The target was a bacterial CENP-V/GFA domain-containing protein.

Target sequence: MSEHHSGGCLCGAVQYAVSGELREVVNCHCGQCRRTHGHFAAYTGAALSDFSLTSSDGLQWHQSSTRARRGFCVRCGASLFWEPAGGDYVAIAAGTLDEPTGLRTVAHIYVADAGDYYVLADDLVKYPGSMTAGDEPDA

Starting nanobody, numbered sequentially along its chain: EVQLVESGGGLVQPGRSLTLSCAASGFTLEDYHGGWYRQAPGKQRELVAAIYDDSTGYADSVKGRFTISRDNAKNSIYLQMNSLRPEDTALYYCAAGEEYLYIYKYWGQGTQVTVSS

Modelled complex:
């Protein structure tokens, strides 16, 4: 079954479409996610082959480490994308999706780096670090 | 034919232990994100433990009591459940899905765990 999703930043200068499945939402508490999103970042994700920009007028990338870059809108400040170097995948801030998303939050990652001002009270699966071996976010 | 088959459920007293097993056939479980869900009567199904490669994650309600593990030679994942409580009573499902999608594509039929004095 083919799926279609769309979304964008607040002002419309960055817009995208996804022509396939989205990953369920994972909340990332690493230091870079907290600084770029003003709290933890709620990411879905898509295969790059399913992802397209329908407007990139406001899109700029910040190379946040040697391993990843982060896409944001220079006009309104929305933080939208995380993209690993050499990968075939893009993480998408779930709050930028047009509803209905059909998604649920299923896990937290990097909870060892969570901010000191909040408590995770849910019973979602929590990883101290990444979901996969070898991932090293800028913490 | 792709299958996940759970075993090891039963009726146990509080404080006791059980080991659940999940054997996969028709695909290589090592290449998939493996997980254990549970569903209590009248509640939504919830993921309680997950494993992929060397990474494991747990819900707070089970952390320190449950351990997920994988034996790639047997194409199986396990859930060691220690210090069982009445609130762990549920139907337990094994699931497997691609990490990228985190959508569990394959599901077992479930094994009942009942913790009661």

All structures and binding effects described here were computed, and none was measured.

For the first mutant, Y102F, predicted association with the target was on par with the starting design. In CDR3, the tyrosine had rested against target R23, V106 and M131 and made a hydrogen bond to target Y127. Phenylalanine gave up that bond, kept the packing and also reached target V26. The hydroxyl therefore seemed dispensable, or its loss was offset by the added nonpolar contact. The starting design remained the parent.

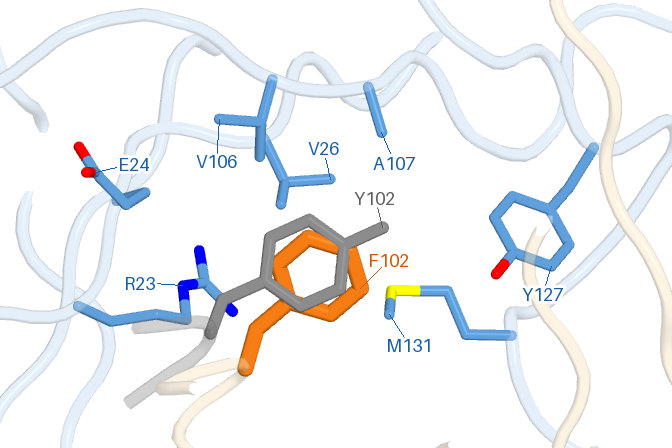
Y102F, with the old side chain in gray, the new one in orange, and target residues including R23, V26, V106, Y127 and M131 in blue. Here and below, any dashes link polar atoms that lie close in one sampled model; the discussion ignores those that don't recur across predictions.

Carrying A59H in CDR2 and E99Y in CDR3, the binder was predicted to attach less firmly than the parent. Binder A59 had sat against target D123, and binder E99 against target T132. The mutant could not be placed reliably on the target, so its new contacts were unknown. Either ring may have been too bulky for its site, and neither was kept.

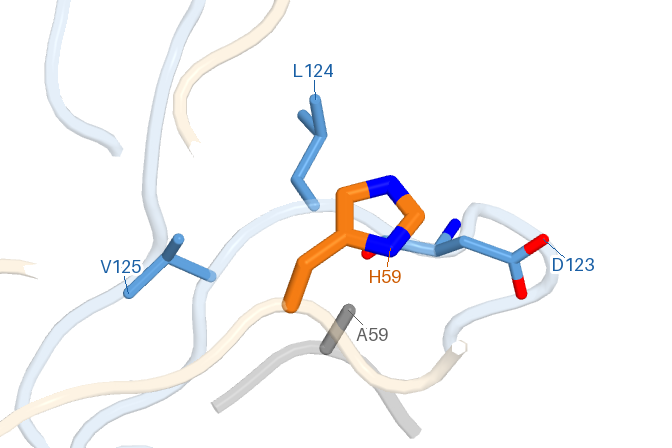
A59H, shown with target D123, L124 and V125.

With Y52W and D54Y in place in CDR2, predicted binding fell. The parent's Y52 lay against target T132, while its D54 only grazed target A133. Both substitutions added bulk and one removed a negative charge, but there was no dependable model of the complex to show which mattered. The parent was retained.

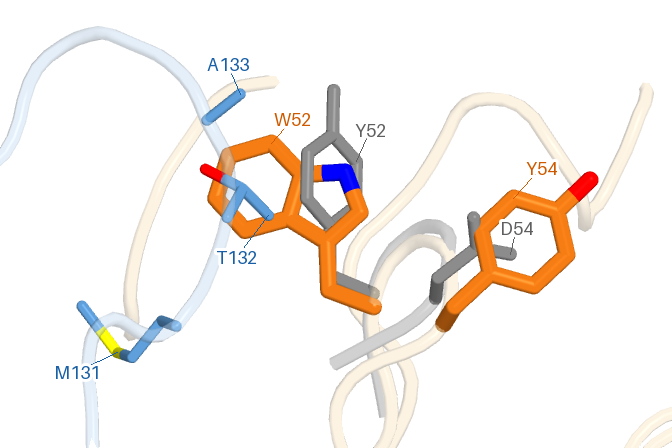
Y52W and D54Y, shown with target M131, T132 and A133.

For Y58K in CDR2 with L101V in CDR3, the computed call was worse than the parent. Binder Y58 had formed a main-chain hydrogen bond with the backbone of target K126, and binder L101 had lightly brushed target R23 and E24. Lysine could in principle keep the backbone bond, though it might bring a positive charge near target K126. The mutant's placement was too uncertain to support that idea or to exclude a cost from the shorter valine, and the pair was dropped.

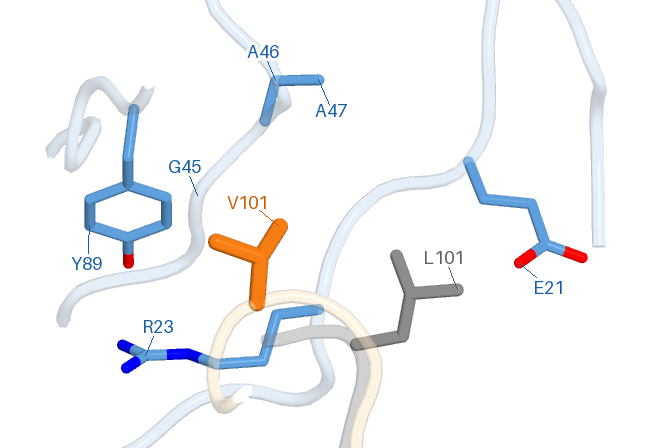
L101V, shown with target E21, R23, A46, A47 and Y89.

The mutant with D53N and G57R, both in CDR2, had far lower predicted affinity than the parent. Binder D53 had made only glancing contact with target A133, as had binder G57 with target V125, K126 and Y127. No reliable bound structure emerged. Asparagine is close to aspartate in size, whereas arginine puts a long, charged side chain where there was none. Crowding at binder position 57 was thus a plausible cause, though this pair could not establish it.

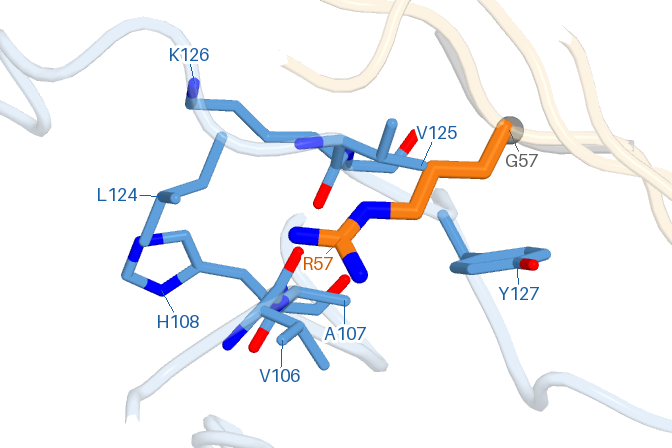
G57R, overlaid on the parent's pose, with target V106, H108, V125, K126 and Y127.

Next came A59N in CDR2 with Y102R in CDR3, and modelled affinity worsened greatly. In the parent, the alanine met target D123, and the tyrosine lay against target R23, V106 and M131 while bonding to target Y127. The mutant had no trustworthy binding geometry. An arginine beside target R23 could be repelled, and would replace a ring suited to the nearby valine and methionine, but the asparagine may also have contributed.

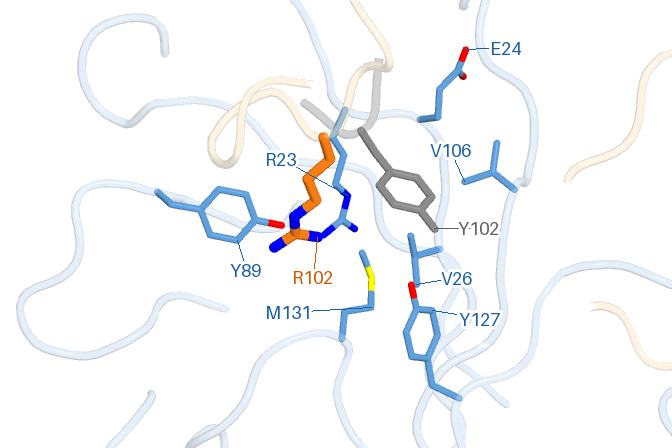
Y102R, overlaid on the parent's pose, with target R23, V26, V106, Y127 and M131.

For the binder carrying Y100L in CDR3, computed association was about level with the parent. Tyrosine had contacted target A47 and Y89, whereas leucine held only the latter. A smaller hydrophobic side chain apparently sufficed here, without offering an advantage in this sequence. The starting design was still the parent.

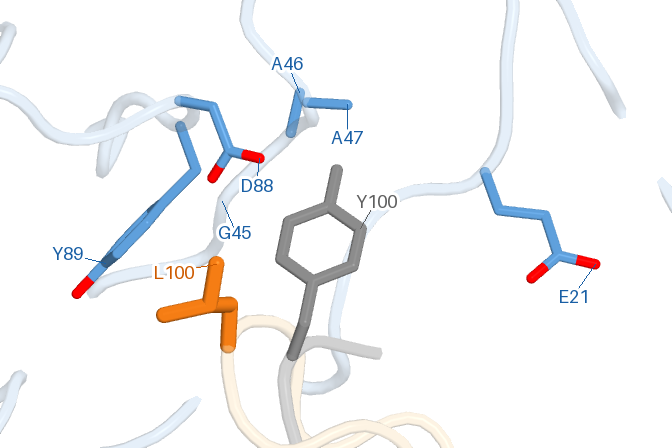
Y100L, shown with target A46, A47, D88 and Y89.

Carrying A59Y and Y102L, the binder was expected to attach far less firmly. These substitutions put a large ring where alanine had met target D123, and removed the ring that had lain against target R23, V106 and M131, along with its bond to target Y127. The complex could not be modelled with confidence. Crowding in CDR2 and poorer packing in CDR3 were both possible explanations, and the pair was set aside.

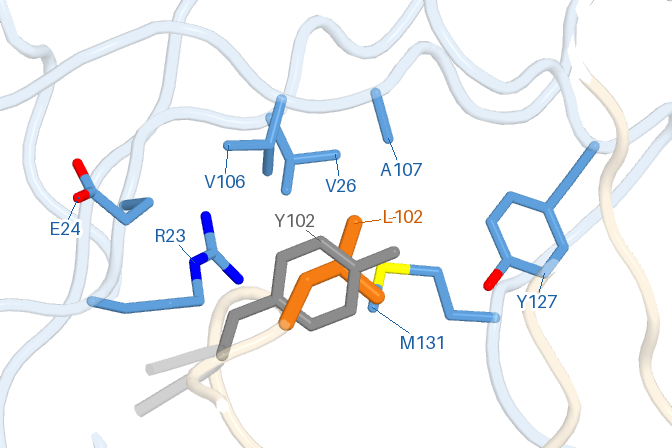
Y102L, overlaid on the parent's pose, with target R23, V106, Y127 and M131.

With S55N in CDR2 and Y102F in CDR3, predicted binding rose. Serine had touched only target M131. Asparagine kept that contact, extended to target S130 and formed a hydrogen bond to the backbone of target T132. Phenylalanine retained the packing against target R23, V106 and M131 without the bond to target Y127. Since Y102F alone had made little difference, the gain probably came from S55N, whose longer amide side chain could reach the target's main chain. This mutant became the parent, with both substitutions carried forward.

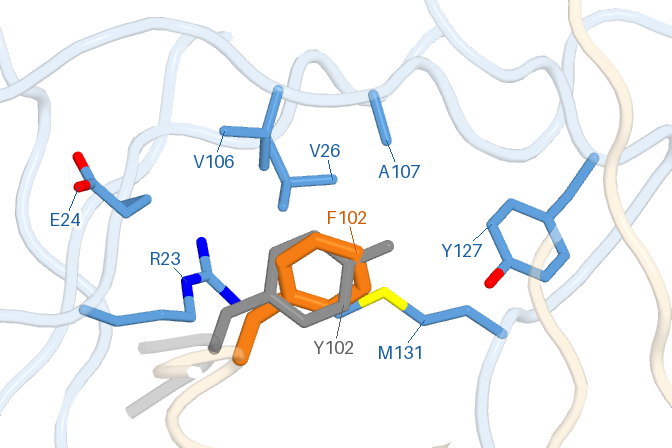
Y102F, shown with target R23, V26, V106, Y127 and M131.

For E99S with I103E, both in CDR3, the prediction was worse binding than the new parent. Binder E99 had leaned on target T132, which serine scarcely reached. Binder I103 had packed against target E21 and R23, whereas glutamate set a negative charge close to that of target E21. Binder L101 also lost its contact with target Y89. Repulsion and reduced packing could each explain the decline, and neither substitution was retained.

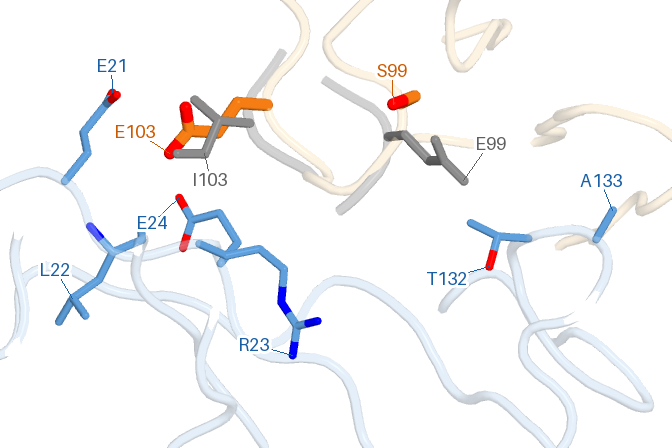
I103E and E99S, shown with target E21, R23, T132 and A133.

The mutant with E98D and I103T, also in CDR3, had higher predicted affinity than the parent. Neither glutamate nor aspartate at binder position 98 made a persistent target contact. Threonine gave up the isoleucine's packing against target E21 and R23 and only skimmed the former, so the contacts did not explain the gain. A small, neutral polar residue may suit this charged patch, or the shorter acid may have altered the loop's shape. Both substitutions passed into the parent, their separate effects unresolved.

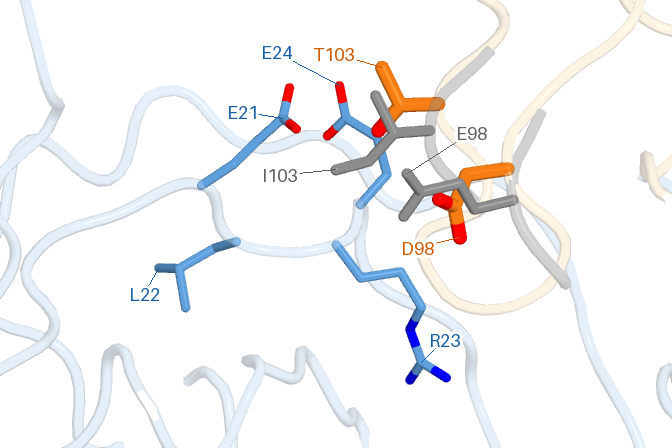
I103T and E98D, shown with target E21, L22, R23 and E24.

Y100L was then tried on this parent, and computed affinity improved. Here the tyrosine had been making only marginal contact with target R23 and Y89. Leucine settled against target A47 and Y89, and the neighboring binder L101 gained contacts with target E21 and A46. The same substitution had been neutral in the starting design, where tyrosine was already well seated. The intervening changes may have shifted CDR3 so that a compact hydrophobic residue fitted these target strands better. Y100L was carried forward.

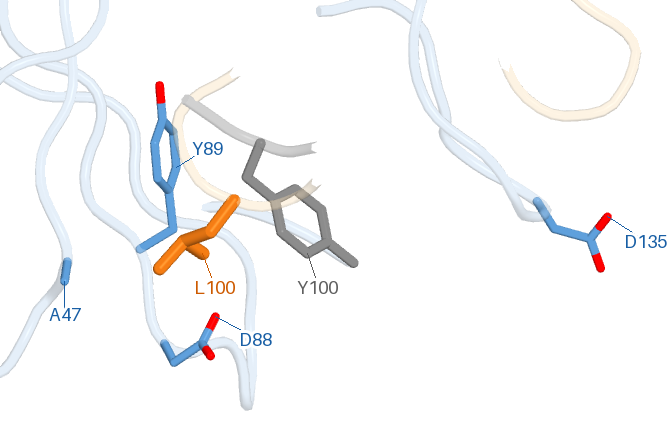
Y100L, shown with target A47, D88, Y89 and D135.

For the binder carrying G57Y, predicted association was strongly disfavored relative to the parent. The CDR2 glycine had lain just within reach of target V125, K126 and Y127, and the tyrosine mutant yielded no credible bound arrangement. Because the adjacent binder Y58 paired its backbone with target K126, the glycine's faint contacts may have marked a close approach of the chains, with no room for a ring.

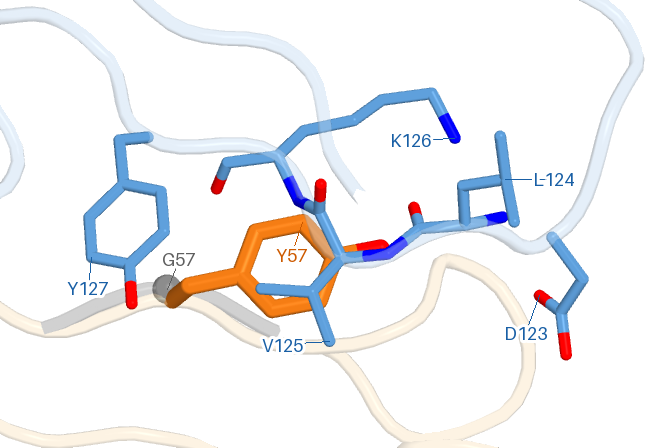
G57Y, overlaid on the parent's pose, with target D123 through Y127.

Carrying G57S, the binder was predicted to attach much less firmly as well. Even this small side chain beside target V125, K126 and Y127 left the complex without a well-defined structure. Together with the tyrosine and arginine results, this suggested a need for glycine itself, either because no side chain fitted or because the backbone required a conformation that other residues adopt poorly. The parent kept G57.

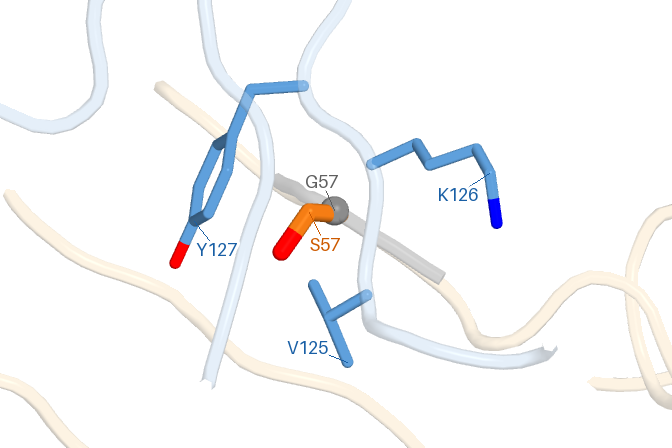
G57S, overlaid on the parent's pose, with target V125, K126 and Y127.

With the CDR3 reversion F102Y in place, modelled binding stayed about level. Phenylalanine had contacted target R23, V106 and M131. Tyrosine held target R23 and M131, but lost the valine contact and did not regain the original hydrogen bond to target Y127. As in the first mutant, the two aromatic residues appeared roughly interchangeable, and the parent kept F102.

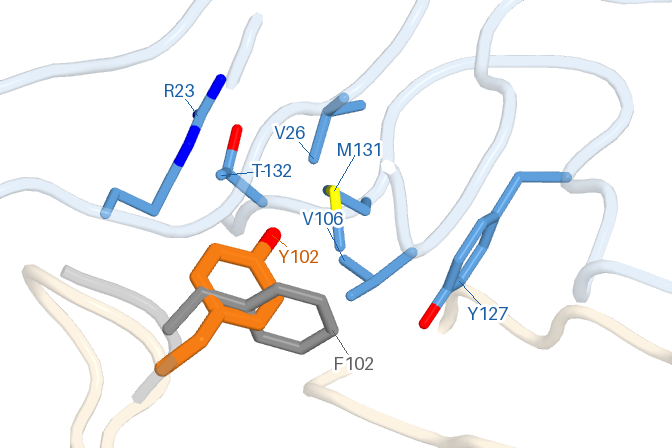
F102Y, shown with target R23, V106, Y127 and M131.

For G57R with Y58E in CDR2, the computed call was far worse than the parent. The glycine had skirted target V125 through Y127, and the tyrosine had supplied the backbone bond to target K126. New contacts could not be assigned with any confidence. Losing glycine was probably enough to account for the result, given the single substitutions there, so little could be concluded about Y58E.

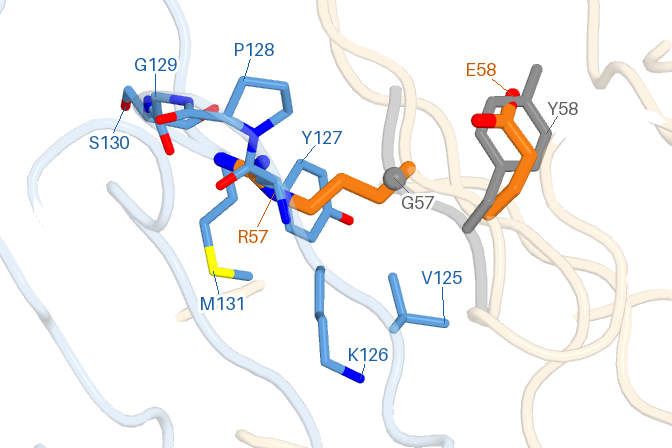
G57R and Y58E, overlaid on the parent's pose, with target V125 through M131.

The mutant with F102L and K105T in CDR3 had lower predicted affinity than the parent. Leucine still met target R23 but no longer reached target V106 or M131, as the ring had. Threonine lost the salt bridge between binder K105 and target E21 and made no lasting contact in its place. Binder L101 also came away from target A46. Reduced nonpolar packing and the missing charge pair could both have contributed, and the parent stood.

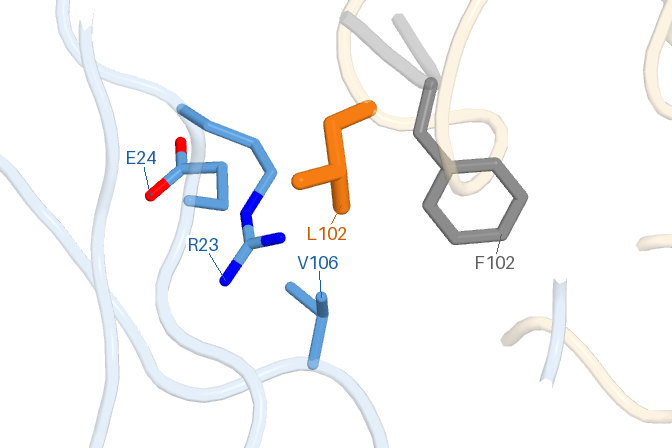
F102L, with the parent overlaid on the mutant's pose, alongside target R23, E24 and V106.

The best design overall carried S55N, E98D, Y100L, Y102F and I103T. It was predicted to bind far better than the starting nanobody, with moderate confidence in its modelled interface.

Final sequence: EVQLVESGGGLVQPGRSLTLSCAASGFTLEDYHGGWYRQAPGKQRELVAAIYDDNTGYADSVKGRFTISRDNAKNSIYLQMNSLRPEDTALYYCAAGDELLFTYKYWGQGTQVTVSS

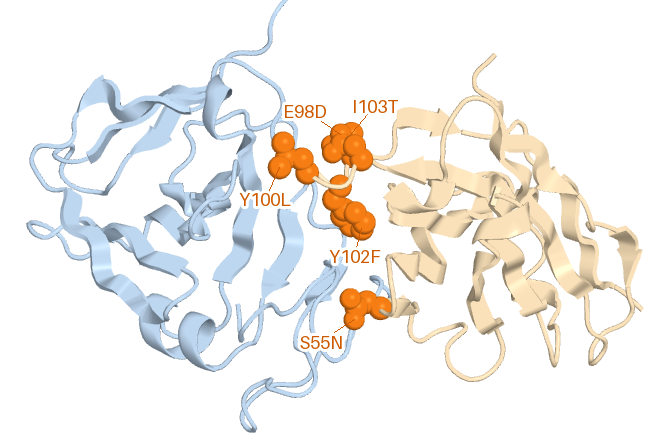
The whole final complex, with the target in pale blue, the binder in pale orange, and side chains that differ from the start as orange spheres.

The predictions favored a binder that ran closely along the target loop from D123 to A133. Binder Y58 paired its backbone with target K126, while in the framework, binder D60 formed a salt bridge to that lysine, binder D60 and S61 hydrogen-bonded to target D123, and binder L47 covered target V125. These framework residues were never varied. The clearest preference was for glycine at binder position 57, where even serine was very costly. Asparagine was favored at binder position 55, where it reached the backbone of target T132, with binder Y52 packing nearby.

In CDR3, the predictions favored leucine at position 100 against target A47 and Y89, at least alongside the other retained substitutions, and an aromatic ring, phenylalanine or tyrosine, at position 102 by target R23 and M131. Target E21 was met in the final model by packing from binder L101, a hydrogen bond from binder T103 and a salt bridge from binder K105. The main change to avoid was any side chain at binder position 57. On the weaker evidence of paired substitutions, the predictions also discouraged larger residues at binder position 59, loss of the ring at 102, an acid at 103 and removal of the positive charge at 105.